Side-chain swaps in a nanobody against a Microbulbifer glycosyl transferase family 28 C-terminal domain-containing protein

The starting design is a 114-residue nanobody that sits against a few strands and a neighboring helix of this Microbulbifer protein. Every structure and outcome here is computed rather than measured, so the predicted effects on binding may be mistaken.

Target sequence: MSLIFLTTGTRAPFDRLVRIVDHWAEKNPGVQIVAQIGTGRYRPRHIEATRFLCRGDYQVLARDCRLMIAHAGMGSVLSALEHGKPLVMMPRNDLHGECTNDHQFGTARRISGLPGVYTVHNAAQLIQRLDNHHELRAPDQMQASPRQLELAQFIMGFIKQLPQYESLEN

Starting nanobody: QVQLVESGGGLVQAEGSLRLSCLVSGDTIDSATMGWYRQAPGKQREFVARILVSDILDYADSVRGRFTISKDNSKKTLYLQMGSLQPEDTAVYYCRLNRDRQYWGQGTQVTVSS

Predicted starting complex, target first:
Amino acid sequence: MSLIFLTTGTRAPFDRLVRIVDHWAEKNPGVQIVAQIGTGRYRPRHIEATRFLCRGDYQVLARDCRLMIAHAGMGSVLSALEHGKPLVMMPRNDLHGECTNDHQFGTARRISGLPGVYTVHNAAQLIQRLDNHHELRAPDQMQASPRQLELAQFIMGFIKQLPQYESLEN
Amino acid sequence: QVQLVESGGGLVQAEGSLRLSCLVSGDTIDSATMGWYRQAPGKQREFVARILVSDILDYADSVRGRFTISKDNSKKTLYLQMGSLQPEDTAVYYCRLNRDRQYWGQGTQVTVSS
């Protein structure tokens, strides 16, 4: 039984992402999905959703999952890299009334080149990645360029030196 | 094939305690999400507590701090320890197992008198 961990972070709702994944889960009942949905108003019917996860539970899910699905947040990227998990990432978009903070576009651009990160922008792209989720490669399973590996290591080393590293994951 | 049987319900006074049990037959519970839901008369079924497949515990806000969920894999049993019970906790309590599909028990009545 495959476990997928979905997180929208804790700062802003992302009902569009949660709704797409919940609909996909209806058609894929053999996959267990655990979701942190924050302040989202959509109530999923087919995935196991909670609003907030404590730091320890977040880390257990990141460690035990086959695949992470997340908003474009640095904490989610760091967690996926740390635990060697493929990450399907969807940036929030102002055209859908989603809140954009100071780091959204810059974060998405900087992290889309990282090994094991698969950026999607709409339902069709997300569903395609989920339908083929067994083919998504972890960062250590990819033939990343030396520059991609150096970037990933630099980002992980720099961020892990910050006292607030654990808070960035939420 | 898979069957869930709840027990432990009954009548209790406010501030009292009860422990519910859910025995699973026909499968293991090691790799499944299990939980408790409840339905009061005239209301929709609502989430109470669950243990996710990674052993993460999740509680509805209305019961956090008063209820404790646990399981015993060797006995194939899920438990709900309910403390500080209030009349608003009166409901039929259902056990749920979610693995390859959702399985539900028949429910056990909990009645909290004032």
């Amino acid at each position: 039984m495959s476990l997928i961990f979905l997180t929208t972070g804790t700062r802003a709702p992302f009902d569009r992402l949660v709704r797409i994944v919940d609909h996909w889960a209806e058609k894929n009942p053999g996959v267990q999905i655990v979701a942190q949905i924050g302040t989202g108003r959509y109530r999923p019917r087919h995935i196991e959703a909670t609003r907030f996860l404590c730091r320890g539970d977040y880390q257990v899910l990141a460690r035990d999952c086959r695949l992470m699905i997340a908003h474009a947040g640095m904490g989610s990227v760091l967690s996926a890299l740390e635990h060697g998990k493929p990450l399907v990432m969807m940036p929030r978009n102002d055209l859908h009334g989603e809140c954009t903070n100071d780091h959204q576009f810059g974060t998405a651009r900087r992290i889309s080149g990282l090994p094991g990160v698969y950026t999607v922008h709409n339902a069709a792209q997300l569903i395609q990645r989920l339908d083929n989720h067994h083919e998504l490669r972890a960062p250590d399973q990819m033939q990343a360029s030396p520059r991609q590996l150096e970037l990933a290591q630099f980002i992980m080393g720099f961020i892990k030196q910050l006292p607030q590293y654990e808070s960035l994951e939420n | 094939q898979v069957q869930l049987v709840e027990s432990g319900g009954g009548l209790v006074q406010a501030e009292g305690s009860l422990r519910l049990s859910c025995l699973v037959s026909g499968d293991t519970i090691d790799s499944a999400t299990m939980g408790w839901y409840r339905q009061a008369p005239g209301k929709q079924r609502e989430f109470v507590a669950r243990i996710l497949v990674s052993d993460i515990l999740d509680y509805a806000d209305s019961v956090r701090g008063r209820f404790t969920i646990s399981k015993d894999n060797s006995k194939k049993t899920l438990y709900l320890q309910m403390g500080s019970l209030q009349p608003e906790d009166t409901a039929v309590y259902y056990c749920r197992l979610n693995r390859d599909r959702q399985y539900w028990g028949q429910g056990t009545q909990v009645t909290v008198s004032s």

Residues are numbered sequentially along each chain, not by an antibody scheme. CDR2 supplies much of the contact. The binder's Leu52 rests on target Val34 and Glu48, and its Val53 on target Leu3 and Gln32. Along the target helix, binder Ser54 hydrogen bonds to Asp64, while binder Ile56 lies against Asp57, Val60 and Leu61.

Target Glu48 forms salt bridges with the binder's Arg50 (CDR2) and Arg96 (CDR3), and takes a hydrogen bond from its Asn98 (CDR3). In CDR1, binder Thr33 leans on the same glutamate and hydrogen bonds to target Gln32. Each variant is made from, and compared with, the best design so far, which I call the reference.

The first variant puts glutamate in place of the binder's Asp58, and it is predicted to be very harmful. The aspartate, in CDR2, only grazes target Thr50, yet with glutamate the nanobody can no longer be placed reliably on the target. The swap keeps the charge and adds a single methylene. So faint a contact doesn't explain the loss, and Asp58 stays.

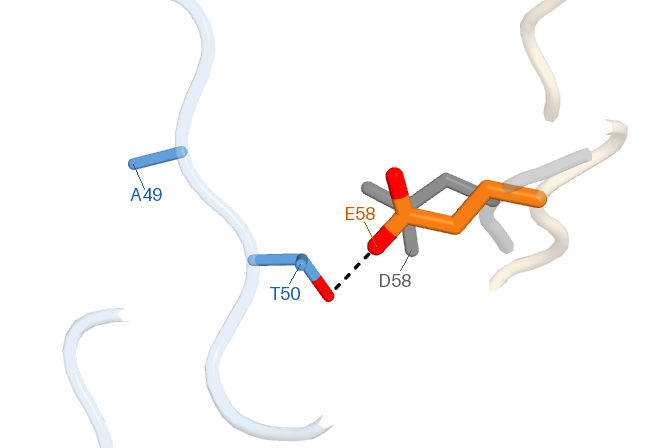
Glutamate in place of binder Asp58 near target Ala49 and Thr50, with the old side chain gray, the new one orange and the target's residues blue. In every panel, a dashed line is a polar contact in that particular model; the text goes by what most predictions agree on, which may be fewer bonds.

Isoleucine in place of Ser54, also in CDR2, is predicted to be very harmful. The serine's hydrogen bond goes to target Asp64, and without it no dependable binding mode emerges. A hydroxyl is a good partner for a carboxylate, whereas isoleucine offers only hydrocarbon. The likely cost is a lost bond plus extra bulk beside a charged group.

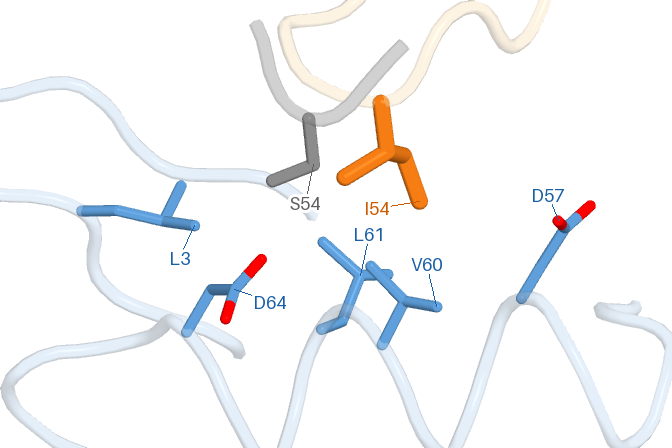
Isoleucine in place of binder Ser54, with target Leu3, Asp57, Val60, Leu61 and Asp64.

With asparagine in place of Ile56, the prediction is a harmful change. This CDR2 isoleucine covers Asp57, Val60 and Leu61 on the target helix, and the variant's position on the target is uncertain. Valine and leucine offer an amide no side-chain hydrogen bonds, so asparagine probably gives up a hydrophobic contact and gets little back.

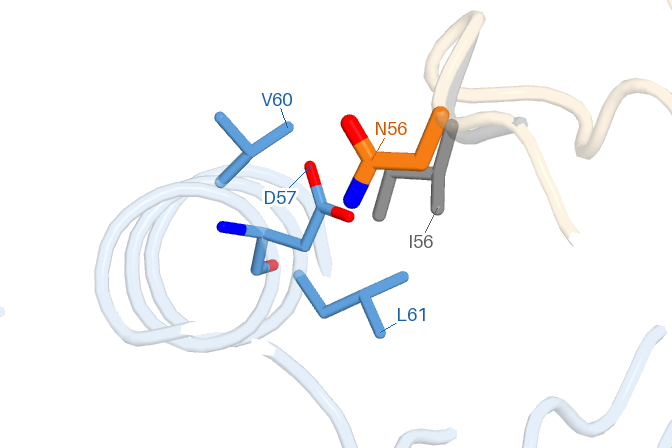
Asparagine in place of binder Ile56, laid onto the earlier design's pose, with target Asp57, Val60 and Leu61.

Next comes lysine in place of the binder's Leu57, a swap predicted to be very harmful. The CDR2 leucine just brushes the target's Asp57, which happens to share its number. A lysine near an aspartate might seem promising, but the variant yields no trustworthy complex. The contacts don't say why; perhaps the leucine helps support the nanobody's own loop.

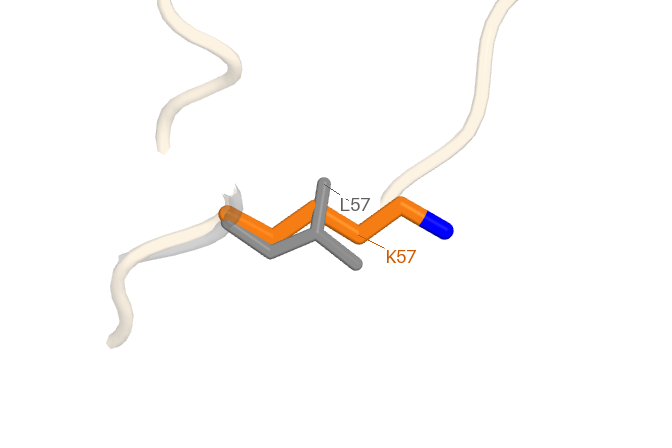
Lysine in place of binder Leu57, laid onto the earlier design's pose, with no target residue close enough to be drawn.

Over in CDR3, threonine in place of Asp100 is predicted to be helpful. Both residues make only glancing contact with Pro29 in a target loop, so no new interaction accounts for the gain. One possibility is that a small neutral residue is easier than a carboxylate to accommodate beside a proline, which offers no compensating charge. This variant becomes the reference.

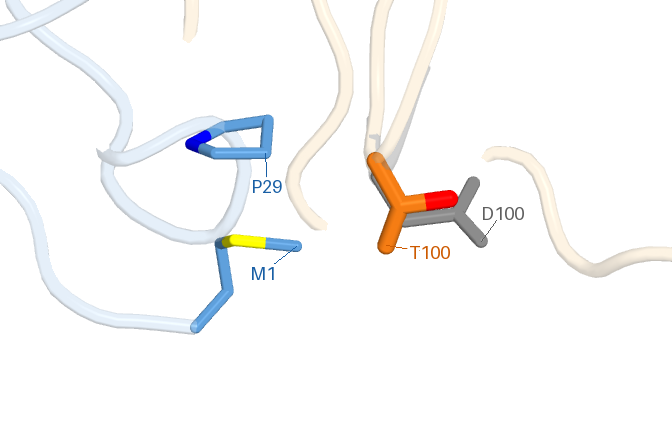
Threonine in place of binder Asp100, with target Met1 and Pro29.

Proline in place of Val53 is also predicted to be helpful. The CDR2 valine touches target Leu3 and Gln32, and the proline keeps both while reaching Val34 as well. Elsewhere, a backbone hydrogen bond between binder Arg99 and target Gln32 disappears. The compact ring plausibly suits this largely nonpolar strand surface, and it may stiffen the loop too. The reference now carries Pro53 and Thr100.

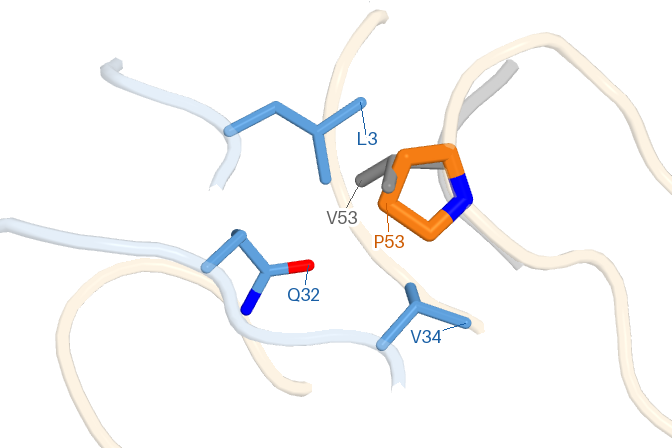
Proline in place of binder Val53, with target Leu3, Gln32 and Val34.

Putting threonine in place of Ile56 is predicted to be very harmful. Where isoleucine lies across target Asp57, Val60 and Leu61, threonine leaves the complex without a well-defined arrangement. It keeps the branch at the beta carbon but is shorter and carries a hydroxyl. Taken with the asparagine result, this suggests that the helix patch needs a sizable nonpolar side chain, and that branching alone is not enough.

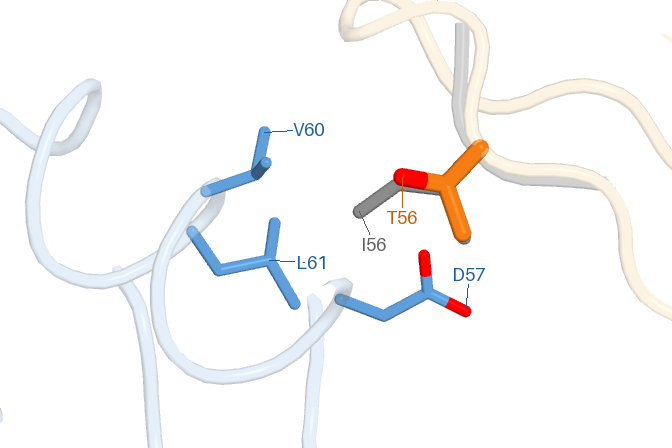
Threonine in place of binder Ile56, laid onto the earlier design's pose, with target Asp57, Val60 and Leu61.

In CDR1, alanine in place of Thr33 is predicted to be harmless, with essentially no change either way. Alanine still touches target Glu48 but cannot make the threonine's hydrogen bond to Gln32. CDR3 adjusts as well: binder Asn98 trades its backbone hydrogen bond to target Gln32 for a bond to the backbone of target His46, and binder Thr100 settles against target Pro29. These gains may offset the losses, so the hydroxyl looks dispensable. With no net benefit, the reference keeps Thr33.

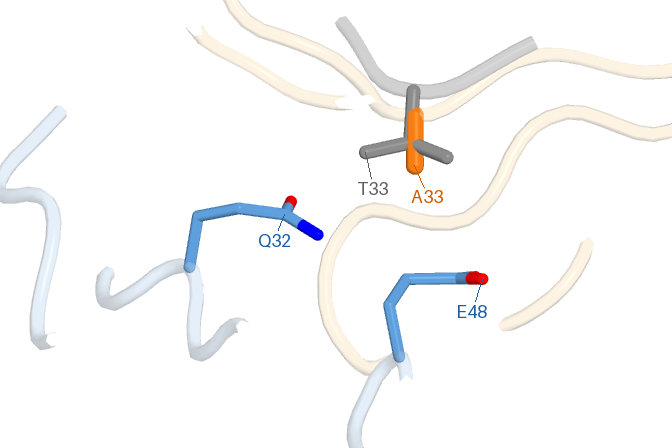
Alanine in place of binder Thr33, with target Gln32 and Glu48.

Combining alanine in place of Thr33 with tyrosine in place of Thr100 gives a variant predicted to be harmful. The nanobody docks differently. Position 33 leaves target Gln32 and Glu48 and merely skims target Asp57. Position 100, which had light contact with target Met1 and Pro29, now lies against target Arg43 and Arg51. Since alanine alone made no real difference, the tyrosine is the likelier cause, perhaps because its large ring fits poorly in the original arrangement. Neither swap is kept.

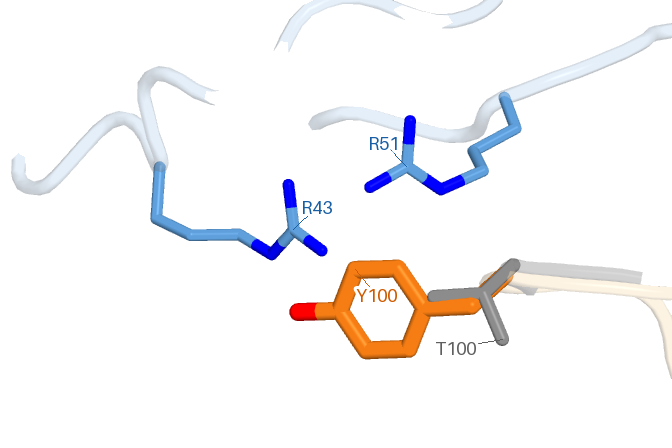
Tyrosine in place of binder Thr100, with the old binder laid onto the new pose and target Arg43 and Arg51 drawn.

For leucine in place of Asn98, the predicted effect is very harmful. In the reference, this CDR3 asparagine hydrogen bonds to target Glu48 and has a backbone hydrogen bond to target Gln32. With leucine, the placement of the nanobody becomes unreliable. The two side chains are broadly alike in shape, so the probable problem is that leucine cannot donate a hydrogen bond to the glutamate.

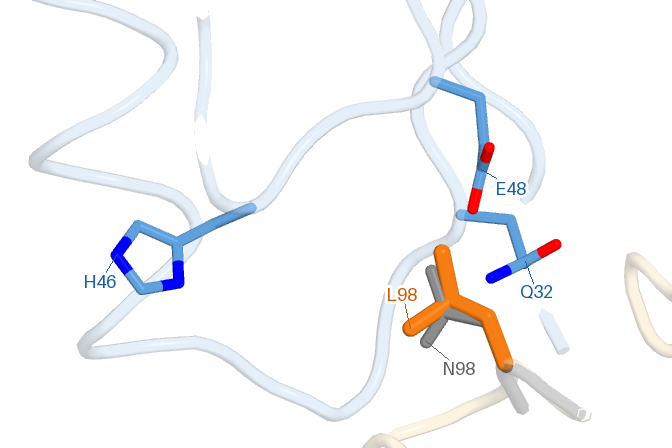
Leucine in place of binder Asn98, laid onto the earlier design's pose, with target Gln32, His46 and Glu48.

Isoleucine in place of Ser54, this time together with valine in place of the binder's Leu57, is predicted to be very harmful. The serine's bond to target Asp64 and the leucine's faint contact with target Asp57 give way to an ill-defined complex. Isoleucine was already very damaging alone in the starting design. Valine evidently doesn't rescue it, but its own effect can't be read from this pair.

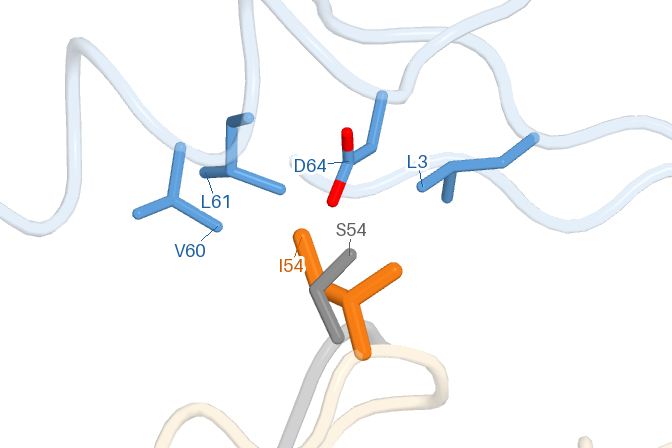
Isoleucine in place of binder Ser54, with target Leu3, Val60, Leu61 and Asp64.

Restoring aspartate in place of Thr100 is predicted to be harmful. Threonine lightly touches target Met1 and Pro29, while aspartate grazes only Pro29. Binder Pro53 also loses its contact with target Gln32, as does the backbone of binder Asn98. Threonine is thus preferred over aspartate with either valine or proline at position 53, possibly because the charge shifts how the loops sit.

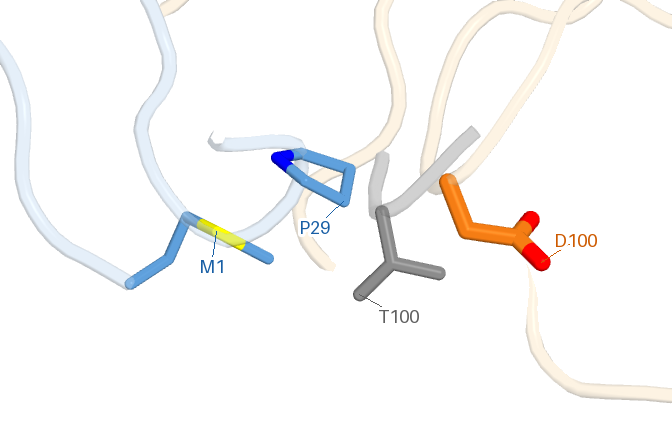
Aspartate in place of binder Thr100, with target Met1 and Pro29.

Phenylalanine in place of Arg50 is predicted to be very harmful. This CDR2 arginine does two jobs, forming a salt bridge with target Glu48 and a hydrogen bond to the backbone of target Ala49. An aromatic ring can do neither, and the variant finds no convincing seat on the target. The arginine's charge and its hydrogen bond donors probably help fix the nanobody against this strand.

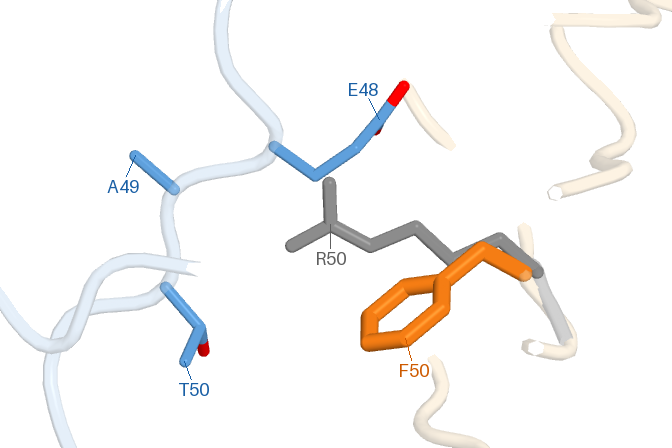
Phenylalanine in place of binder Arg50, laid onto the earlier design's pose, with target Glu48, Ala49 and Thr50.

A variant with leucine in place of Ser54 is predicted to be harmful. The leucine nestles against target Leu3, Val60, Leu61 and Asp64, but the hydrogen bond to Asp64 is gone. So are the contact of binder Pro53 and the backbone bond of binder Asn98 with target Gln32, along with a bond from binder Gln102 to the backbone of target Arg45. Touching more residues at one position does not guarantee a better interface. As with isoleucine, hydrophobic bulk seems a poor trade for a small hydrogen bond donor here.

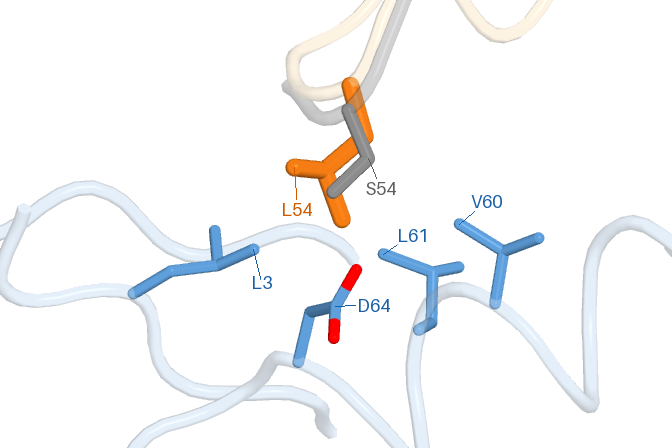
Leucine in place of binder Ser54, with target Leu3, Val60, Leu61 and Asp64.

Arginine in place of Asn98, paired with glycine in place of Thr100, is predicted to be helpful. The asparagine's hydrogen bonds to target Gln32 and Glu48 give way to an arginine that lies along target His46 and Glu48 and forms a salt bridge with the latter. Glycine only brushes target Pro29, and binder Gln102 loses its bond to the backbone of target Arg45. The salt bridge is an appealing explanation, and glycine might let CDR3 adjust around it, but neither swap is tested alone, so the credit belongs to the pair. Both enter the reference, alongside Pro53.

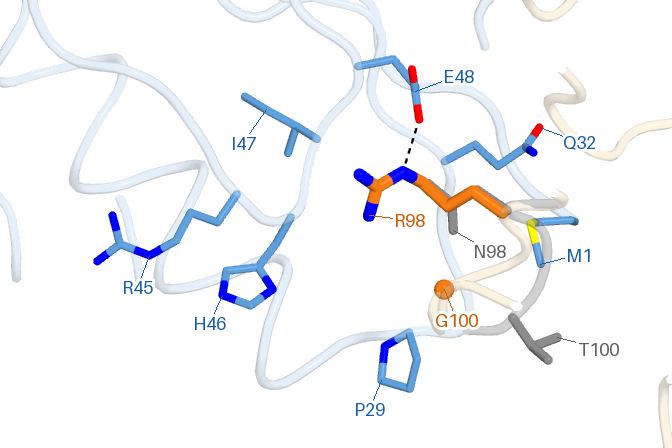
Arginine in place of binder Asn98 and glycine in place of binder Thr100, with target Met1, Pro29, Gln32, Arg45, His46, Ile47 and Glu48.

Aspartate in place of Arg98 is predicted to be very harmful. The arginine's contact with target His46 and its salt bridge to target Glu48 are replaced by a short acidic side chain, and no reliable complex results. Repulsion from the glutamate is the likely reason. That fits the other residues tried here: asparagine and arginine can donate hydrogen bonds to a carboxylate, while leucine and aspartate cannot.

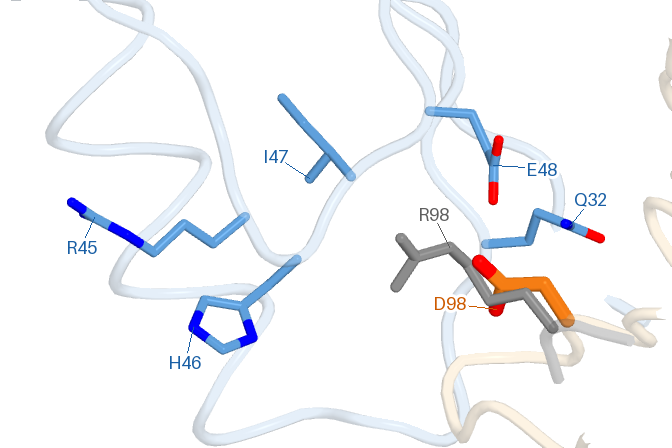
Aspartate in place of binder Arg98, with target Gln32, Arg45, His46, Ile47 and Glu48.

The best design overall has proline in place of the starting Val53, arginine in place of Asn98 and glycine in place of Asp100. It is predicted to be a large improvement on the start, with a confidently modelled interface.

Final nanobody: QVQLVESGGGLVQAEGSLRLSCLVSGDTIDSATMGWYRQAPGKQREFVARILPSDILDYADSVRGRFTISKDNSKKTLYLQMGSLQPEDTAVYYCRLRRGRQYWGQGTQVTVSS

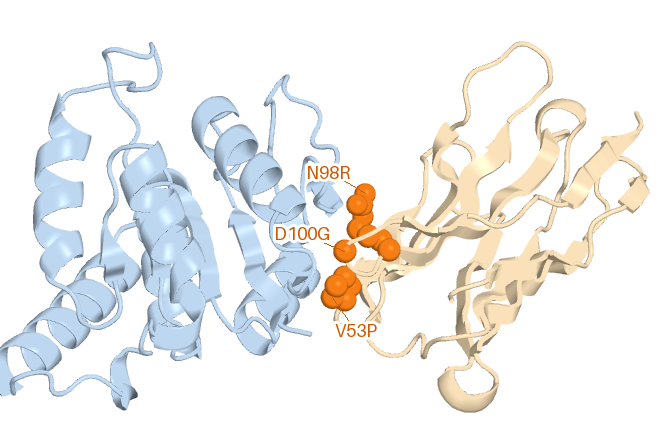
The whole final complex, with the target pale blue, the binder pale orange and the side chains that differ from the start as orange spheres.

What the predictions favor for this target is, first, positive charge and hydrogen bond donors around its Glu48. The binder's Arg50, Arg96 and Arg98 all form salt bridges with it, and Thr33 and Leu52 rest against it, though Arg96 and Leu52 were never varied. Along the target helix, the predictions favor a small donor such as binder Ser54 facing Asp64, and a substantial hydrophobic residue such as binder Ile56 over Val60 and Leu61. A compact proline at binder position 53 suits target Leu3 and Val34, and position 100 does best small and uncharged.

On the binder, the swaps to avoid are nonpolar residues at 50 and 98, acidic ones at 98 and 100, hydrophobic bulk at 54, small polar residues at 56, and probably a large aromatic at 100. The predictions also favor leaving its Leu57 and Asp58 alone, even though they hardly contact the target.